Student: Our target is the putative toxin component of a toxin-antitoxin system, a PIN-family protein from Actinomycetota, and the binder is a nanobody. Here are the two starting chains.
Target: MTRAVLDPNVLISAFISQRGSSPDRIVRAWREGAFELVVSPKLLAELTEVLDRPKFRRQSADGRASAYVRTLAAGASRHGDPPDPPPVSPDADDDYLFALARAAGADAVVSGDQHLTGLAAPSPPVLTPRQFLERLQRARP
Starting binder: QVQLQESGGGLVQAGGSLRLSCAASGSLSDSTVVGWYRQAPGKQREFVAISVLGIPVYAGSVKGRFTISRDNAKNTVYLQMNSLEPEDTAVYYCNVATRSGSYWGQGTQVTVSA

Modelled complex:
């Protein structure tokens, strides 16, 4: 089964976007058991902090943001954050995603961020949301 | 940067209880993810419990026996462990995570004898 770390921005986009977007389709595929989603405490903390911001207040009303985070925390593969992530990205705040992915044996980090998609030879590779969906379609039995 | 100090570990007979504490050097906020992990000799560190937005999530092997809680006024995270079994024997690590980092304590030994 494919195993992936999703950039928090992909998870946020899935929460706020219209149905049918690539992020939405990825999270739907996860709920249907198409791949194993890897999360960590830092990833979840980043997600909760961002969703608490005023610009997301409307989308977070009625406890939907809390329910979304609960669903991710309970249903995803929970791994501890490796200490001292090696530098791999122009933005050091993203380095932990690669340390997590390597420790968890993930096949990919999924992101639309040009800082990540532009890396020369990341390990594991970075896939855009569309590229990841295409990979999941090829892996179907 | 958050420094963590665990306490409350020790030797206990099967069926017994222990309460672990984890004192944090900085303020804990509602968005702070707190948790407990454990590592038995020769095994990888494994998930025990986390609290995300006040919602606890437990490993299946401890659900119903362990309770995570926190006291933000004291900057302290707790793990109440009831009905302990020998397979719960491990070093237990406190974890606190924010957007800026994920921090670990040094661990406290829990040993459950038959």
């Amino acid at each position: 089964m494919t195993r992936a770390v999703l950039d928090p921005n992909v998870l946020i986009s899935a929460f706020i976007s219209q149905r049918g977007s690539s992020p939405d389709r990825i999270v739907r595929a996860w709920r249907e058991g198409a791949f194993e989603l890897v999360v960590s405490p830092k990833l979840l903390a980043e997600l909760t902090e961002v969703l608490d911001r005023p610009k997301f207040r409307r989308q977070s009303a009625d406890g939907r943001a809390s329910a979304y985070v609960r669903t991710l925390a309970a249903g995803a593969s929970r791994h501890g954050d490796p200490p001292d992530p090696p530098p791999v990205s122009p933005d050091a705040d993203d380095d932990y995603l690669f340390a997590l992915a390597r420790a968890a044996g993930a096949d990919a980090v999924v992101s639309g961020d040009q800082h990540l998609t532009g890396l020369a030879a990341p390990s594991p590779p970075v896939l855009t949301p569309r590229q990841f969906l295409e990979r999941l379609q090829r892996a179907r039995p | 940067q958050v420094q963590l100090q665990e306490s409350g570990g020790g030797l206990v007979q099967a069926g017994g209880s222990l309460r672990l504490s984890c004192a944090a050097s900085g303020s804990l906020s509602d968005s702070t993810v707190v948790g407990w992990y454990r590592q038995a000799p020769g095994k990888q560190r494994e998930f025990v419990a986390i609290s995300v937005l006040g919602i606890p999530v437990y490993a299946g092997s401890v659900k119903g026996r362990f309770t995570i809680s926190r006291d933000n006024a004291k900057n302290t995270v707790y793990l109440q462990m009831n009905s302990l079994e020998p397979e719960d024997t491990a070093v237990y690590y406190c974890n606190v995570a924010t957007r800026s980092g994920s921090y670990w304590g040094q661990g406290t030994q829990v040993t459950v004898s038959a």
How does the starting design sit?

Tutor: Every structure and every binding outcome we discuss is computed; none is measured. Residues are numbered sequentially along each chain. In the model, the nanobody covers a mostly helical surface of the target. From CDR1, Ser31 makes a backbone hydrogen bond to target Thr48, and Val33 lies against target Pro41, Leu44 and Ala45. From CDR2, Leu53 touches target Thr48, Ser66 and Val69, Ile55 covers target Arg70, and Val57 meets target Ala73, Ala74 and Arg78. From CDR3, Asn95 and Ala97 touch target Pro41, Arg99 forms salt bridges with target Glu46 and Glu49, and Ser102 hydrogen-bonds to target Asp81. Framework residues Tyr37, Phe47 and Trp104 fill in around target Pro41, Arg78, Gly80 and Asp81.

Student: Start with CDR3. Is binding to the target preserved, improved or reduced following Arg99→His?

Tutor: Reduced, and by a large margin in the prediction. Arg99 has a backbone hydrogen bond to target Lys42 and salt bridges with target Glu46 and Glu49. His99 keeps the backbone bond and still touches both glutamates, but the salt bridges are gone. Losing a firm positive charge beside two acids is a plausible cause. The parent sequence stays as it was.

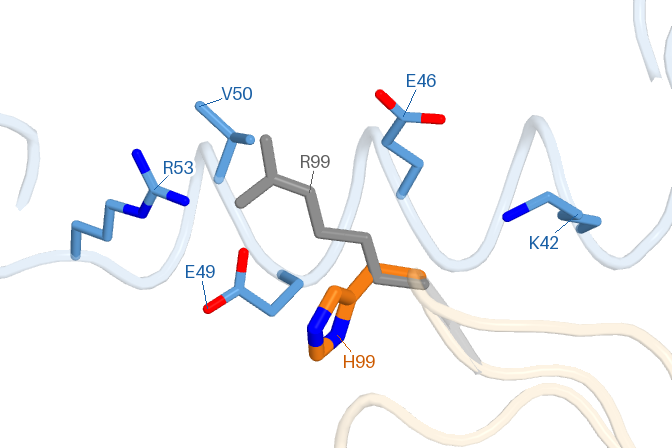
Close-up of Arg99→His near target Lys42, Glu46 and Glu49, with the old side chain gray, the new one orange and the target's residues blue. Here and below, any dashes link polar atoms that lie close in one sampled model; some don't hold up in repeat predictions, and the text doesn't count them.

Student: Near the end of CDR3, what verdict would you give Ser102→Asp?

Tutor: Unfavourable; predicted binding goes down sharply. Ser102 hydrogen-bonds to target Asp81 and rests against it. With aspartate there, the model finds no placement it can trust, so there are no new contacts to read. One possible reason is size, since aspartate is bulkier than serine. The mutation is dropped.

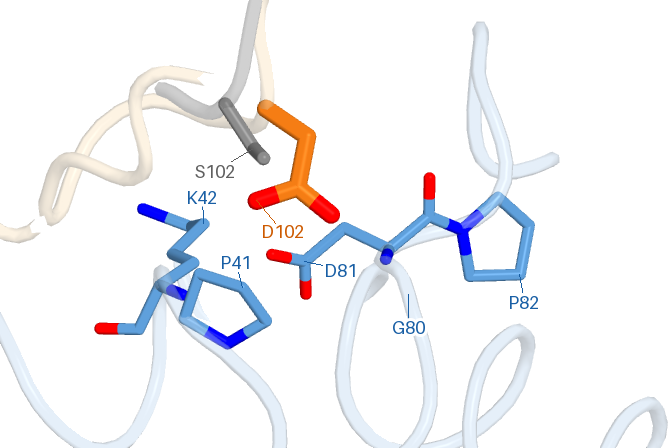
Close-up of Ser102→Asp, laid onto the earlier design's pose, near target Pro41, Lys42 and Asp81.

Student: Next door, does Gly101→Ala strengthen how the binder holds onto the target?

Tutor: No, binding is predicted to get weaker, though the drop is more moderate. Gly101 only grazes target Lys42, and so does Ala101. The neighbouring Ser100 even picks up a backbone hydrogen bond to Lys42. The contacts therefore don't explain the loss, and the parent sequence keeps its glycine.

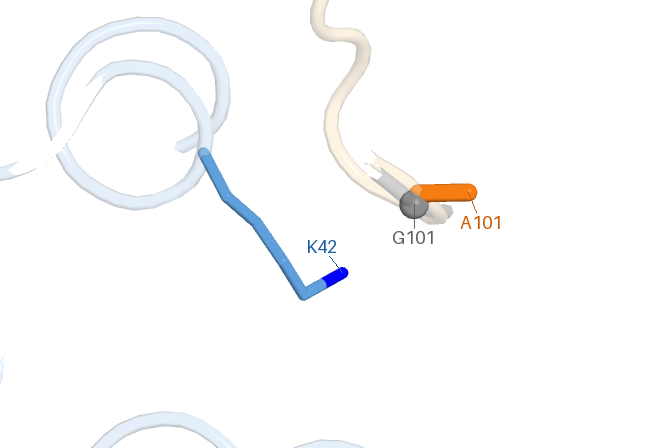
Close-up of Gly101→Ala near target Lys42.

Student: Now three mutations in one design, one in each CDR: Val33→Leu, Ile50→Tyr and Thr98→Glu. Gain, loss or neutral?

Tutor: Loss, and a large one by prediction. In the parent sequence, Val33 fits against target Pro41, Leu44 and Ala45. Ile50 makes only slight contact with target Leu44, Ala73 and Arg78, and Thr98 only slight contact with target Lys42 and Ala45. None of the three replacements gets a reliable placement. Since they arrive together, this design can't say which one does the damage. None is carried forward.

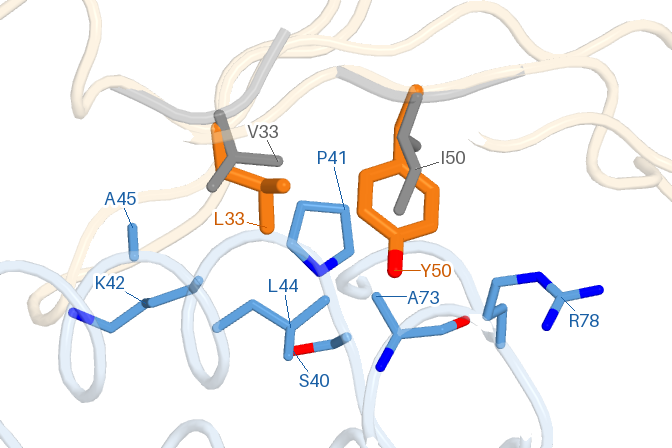
Close-up of Val33→Leu and Ile50→Tyr, laid onto the earlier design's pose, near target Pro41, Leu44, Ala45, Ala73 and Arg78.

Student: Back to position 102 in CDR3. Is the Ser102→Thr variant going to bind the target worse?

Tutor: Yes, much worse, according to the prediction. Thr102 keeps a hydroxyl group, yet the model again can't place it confidently, and the serine's contact with target Asp81 can't be counted on. Threonine carries no charge, so charge isn't needed to spoil this position. It is larger than serine, as aspartate is, so a tight fit could account for both. Ser102 stays.

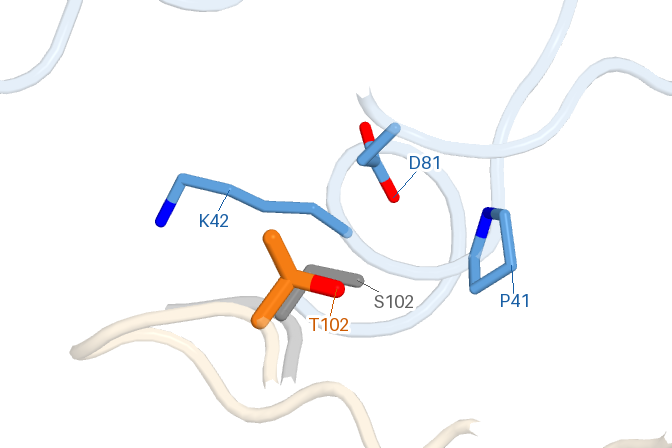
Close-up of Ser102→Thr near target Pro41, Lys42 and Asp81.

Student: What about a neutral amide there? Explain what Ser102→Asn does to binding.

Tutor: It impairs binding, again by a large predicted margin. Asparagine can hydrogen-bond, but no trustworthy pose emerges in place of the serine's bond to target Asp81. Being polar isn't enough, it seems, and the extra bulk remains a reasonable suspect. The parent sequence is still the starting design.

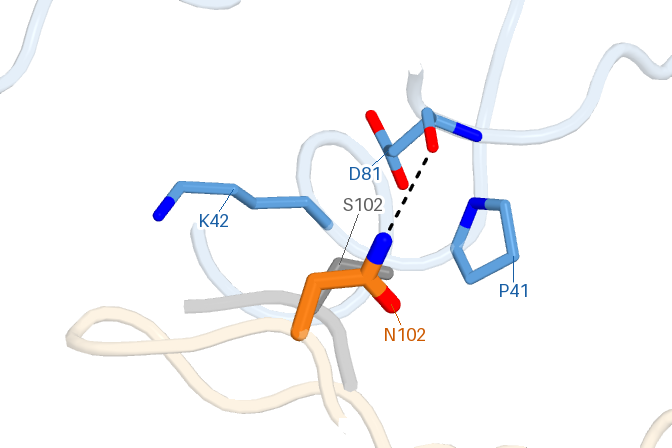
Close-up of Ser102→Asn near target Pro41, Lys42 and Asp81.

Student: Move to CDR2. Is binding preserved, improved or reduced following Leu53→Val?

Tutor: Improved, in the prediction. Leu53 touches target Thr48, Ser66 and Val69, while the shorter Val53 keeps only Thr48 and Ser66. Elsewhere, Ser31 loses its backbone hydrogen bond to target Thr48, and Asn95 loses its contact with target Pro41. On contacts alone you would expect a loss, so they don't explain the gain. Val53 is carried forward into a new parent sequence.

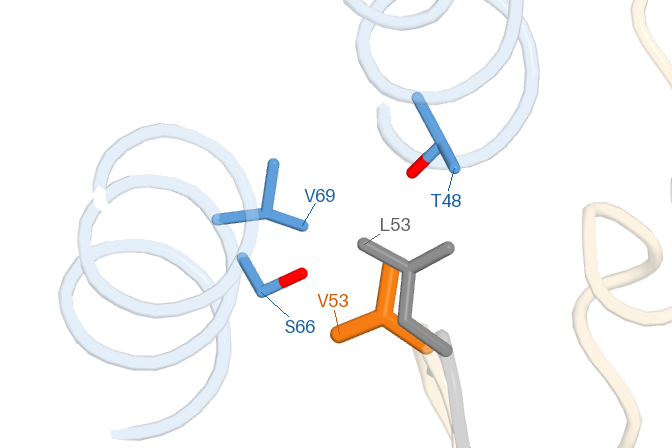
Close-up of Leu53→Val near target Thr48, Ser66 and Val69.

Student: With Val53 in place, what verdict would you give Arg99→Tyr in CDR3?

Tutor: Unfavourable; modelled binding falls a long way. Tyr99 keeps the backbone hydrogen bond to target Lys42 and touches target Glu46, Glu49 and Val50. What disappears is the pair of salt bridges from Arg99 to the two glutamates. That matches the histidine result: contact survives, charge pairing doesn't, and the prediction drops. Arg99 stays in the parent sequence.

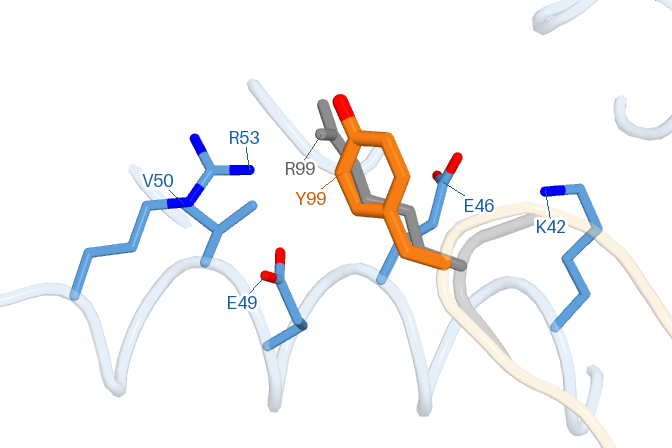
Close-up of Arg99→Tyr near target Lys42, Glu46, Glu49 and Val50.

Student: In CDR2 again, does Ile55→Leu strengthen the hold on the target?

Tutor: Yes, it is predicted to strengthen binding. Both Ile55 and Leu55 lie against target Arg70, so the direct contact hardly changes. The difference shows at Val53, which now reaches target Val69 and Arg70 and makes a backbone hydrogen bond to Arg70. Val57 gives up target Ala73. The better seating of Val53 may be what helps. Leu55 joins Val53 in the parent sequence.

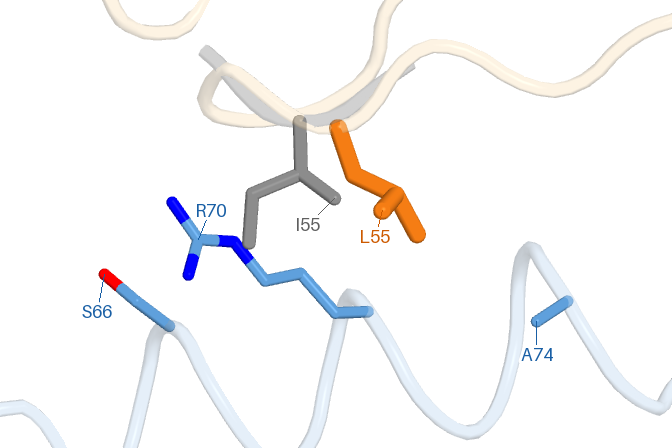
Close-up of Ile55→Leu near target Ser66, Arg70 and Ala74.

Student: How would you label Thr98→Asn in CDR3: gain, loss or neutral?

Tutor: Neutral; the prediction hardly moves. Thr98 sits at the edge, just grazing target Lys42 and Ala45. Asn98 does the same and adds a faint touch on target Glu49. A side chain with so little contact probably has little to win or lose by this swap. The parent sequence keeps Thr98.

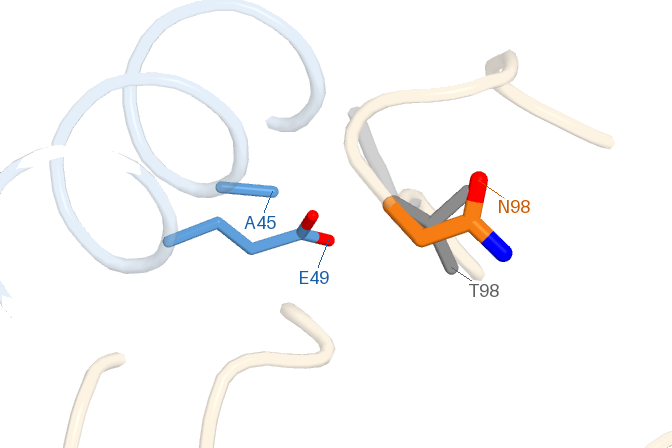
Close-up of Thr98→Asn near target Ala45 and Glu49.

Student: One residue earlier, is the Ala97→Ser variant going to bind worse?

Tutor: Yes, far worse in the prediction. Ala97 rests on target Pro41 and Lys42, and Ser97 keeps only Pro41. The change also spreads: Ser102 loses its hydrogen bond to target Asp81, and Trp104 loses its bond to the backbone of the same residue. Putting a polar hydroxyl where a small nonpolar group met proline may unsettle this part of the loop. Ala97 remains.

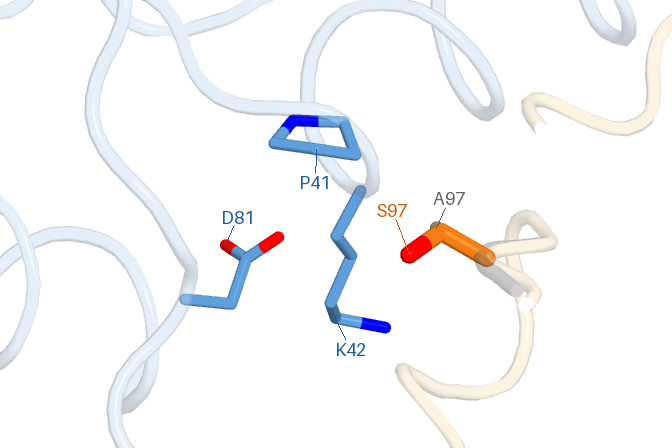
Close-up of Ala97→Ser near target Pro41, Lys42 and Asp81.

Student: Explain what Val53→Glu, in CDR2, does to binding.

Tutor: It impairs binding, with a large predicted drop, even though the contact list grows. Val53 touches target Thr48, Val69 and Arg70, with a backbone hydrogen bond to Arg70. Glu53 keeps all of that, adds contact with target Ser66, and gains hydrogen bonds to Thr48 and Ser66. A likely cost is setting a charged group where a nonpolar one sat. More contacts don't guarantee a better design, and Val53 stays.

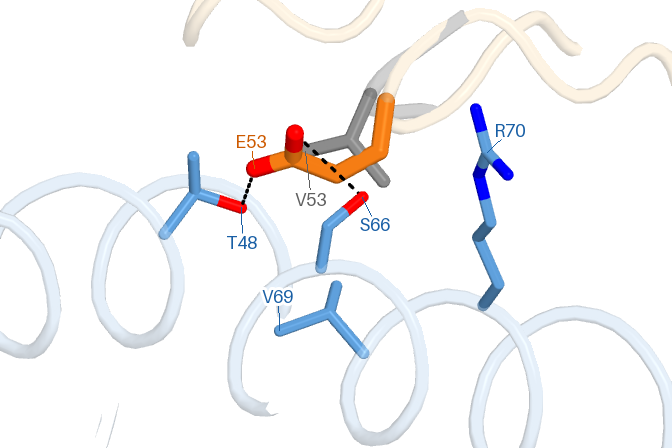
Close-up of Val53→Glu near target Thr48, Ser66, Val69 and Arg70.

Student: Target Asp81 is negative, so a positive partner sounds natural. Is binding preserved, improved or reduced following Ser102→Arg in CDR3?

Tutor: Reduced, and heavily, by prediction. The opposite charge doesn't rescue the position: Arg102 has no dependable placement, and the serine's hydrogen bond to Asp81 has no clear replacement. Aspartate, threonine, asparagine and arginine differ in charge, but all are larger than serine. Size is the explanation that fits all four. The parent sequence is unchanged.

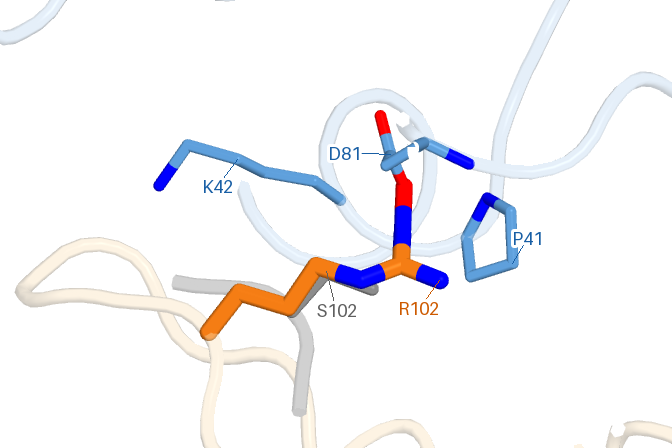
Close-up of Ser102→Arg near target Pro41, Lys42 and Asp81.

Student: And Ser100→Val, also in CDR3? What's the verdict?

Tutor: Neutral; predicted binding is flat. Ser100 only skims target Lys42, and Val100 does no more. Trading a polar side chain for a nonpolar one seems to matter little where the target is hardly touched. Ser100 stays in the parent sequence.

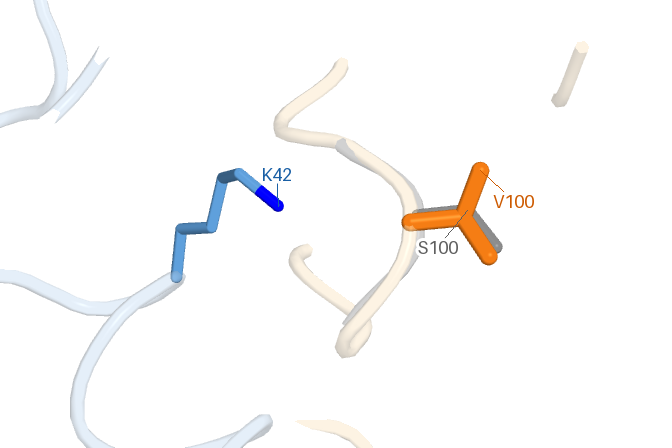
Close-up of Ser100→Val near target Lys42.

Student: Threonine is close to valine in size. In CDR2, does Val53→Thr strengthen the hold?

Tutor: No, binding is expected to get weaker, though less dramatically than with glutamate. Thr53 keeps the backbone hydrogen bond to target Arg70 and adds another bond to that residue, but it gives up its packing against target Val69 and Arg70. Nearby, Val52 loses target Leu44. Both polar replacements at 53 score below valine, which suggests that the spot favors a nonpolar side chain. Val53 is kept.

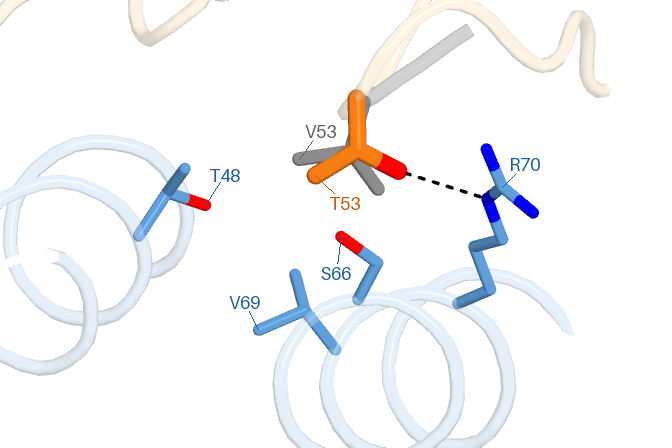
Close-up of Val53→Thr near target Thr48, Ser66, Val69 and Arg70.

Student: Now three at once: Ser31→Lys in CDR1, with Arg99→Tyr and Ser100→Arg in CDR3. Gain, loss or neutral?

Tutor: Gain, a clear one in the prediction. Ser31 merely touches target Thr48 and Glu49, whereas Lys31 forms salt bridges with target Glu49 and Asp52. Tyr99 gives up Arg99's salt bridge with Glu49 but keeps the backbone bond to target Lys42 and its contact with Glu46 and Glu49. Arg100 still only grazes Lys42, and Val57 gains target Ala74.

Student: But Arg99→Tyr looked bad before.

Tutor: It did, alone and before Leu55 was present. Perhaps Lys31 now supplies the positive charge that Arg99 used to bring, but no design separates the three mutations, so the credit belongs to the set. All three enter the parent sequence.

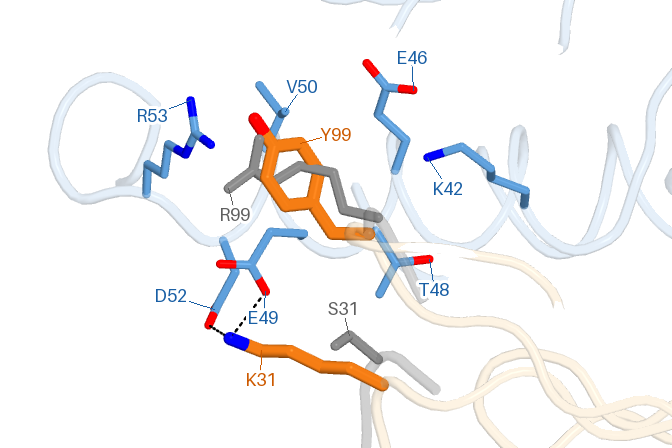
Close-up of Arg99→Tyr and Ser31→Lys near target Glu46, Thr48, Glu49 and Asp52.

Student: On that background, is the Val33→Met variant in CDR1 going to bind worse?

Tutor: Yes, worse, by a moderate predicted step. Met33 keeps target Pro41, Leu44 and Ala45 and adds Thr48. Meanwhile Val52 loses Leu44 and Val53 loses Thr48. The longer side chain may be crowding its CDR2 neighbours. Val33 stays.

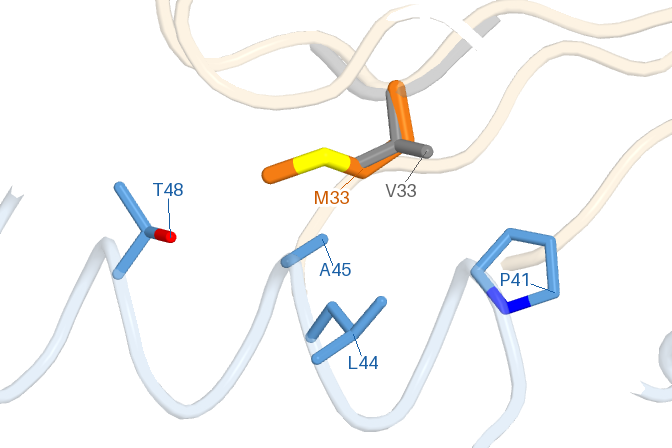
Close-up of Val33→Met near target Pro41, Leu44, Ala45 and Thr48.

Student: So which design ends up as the overall best?

Tutor: The one carrying Lys31, Val53, Leu55, Tyr99 and Arg100, predicted to be far better than the starting design, with a confidently modelled interface. Whether it really binds is unknown.
Final binder: QVQLQESGGGLVQAGGSLRLSCAASGSLSDKTVVGWYRQAPGKQREFVAISVVGLPVYAGSVKGRFTISRDNAKNTVYLQMNSLEPEDTAVYYCNVATYRGSYWGQGTQVTVSA

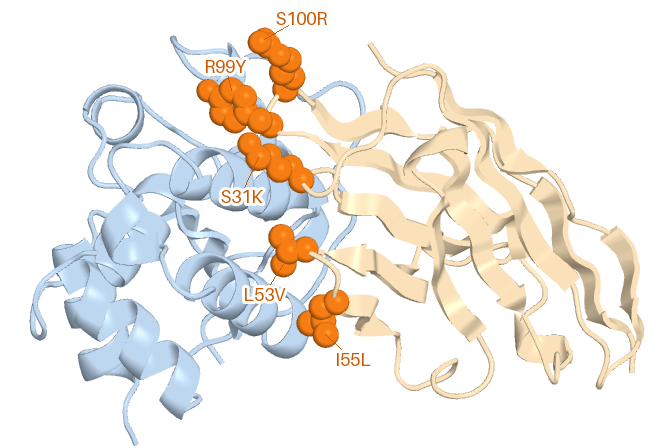
The whole final complex, with the target pale blue, the binder pale orange, and the side chains that differ from the start shown as orange spheres.

Student: What does this target want from a binder, then?

Tutor: The predictions favor a nonpolar centre with charge and polar contacts around it. At the centre, keep valine at 33, since methionine scores worse and leucine fails as part of a triple. Valine is also the best of the four residues tried at 53, ahead of leucine, threonine and glutamate. Leucine at 55 is preferred over isoleucine against target Arg70, and alanine at 97 over serine against target Pro41.

Student: And around it?

Tutor: The acidic stretch of target Glu46, Glu49 and Asp52 appears to want a positive partner. Arg99 can play that part, and replacing it alone with histidine or tyrosine is predicted to cost a lot. Tyr99 works in the set with Lys31 and Arg100, though how much each contributes is unresolved. At target Asp81, keep Ser102: all four larger replacements fail in the predictions, whatever their charge. Trp104 also bonds to that residue's backbone, but no mutation tests it directly.

Student: What should I avoid?

Tutor: Avoid polar or charged groups at 53, bulk at 102, and alanine in place of Gly101, even though the contacts don't show why that one hurts. Positions 98 and 100 look more forgiving, as Asn98 and Val100 change little, so they offer less to gain from single swaps. And don't judge a mutation by counting its contacts: Glu53 adds some and is predicted to lose, while Val53 first arrives with fewer and is predicted to win.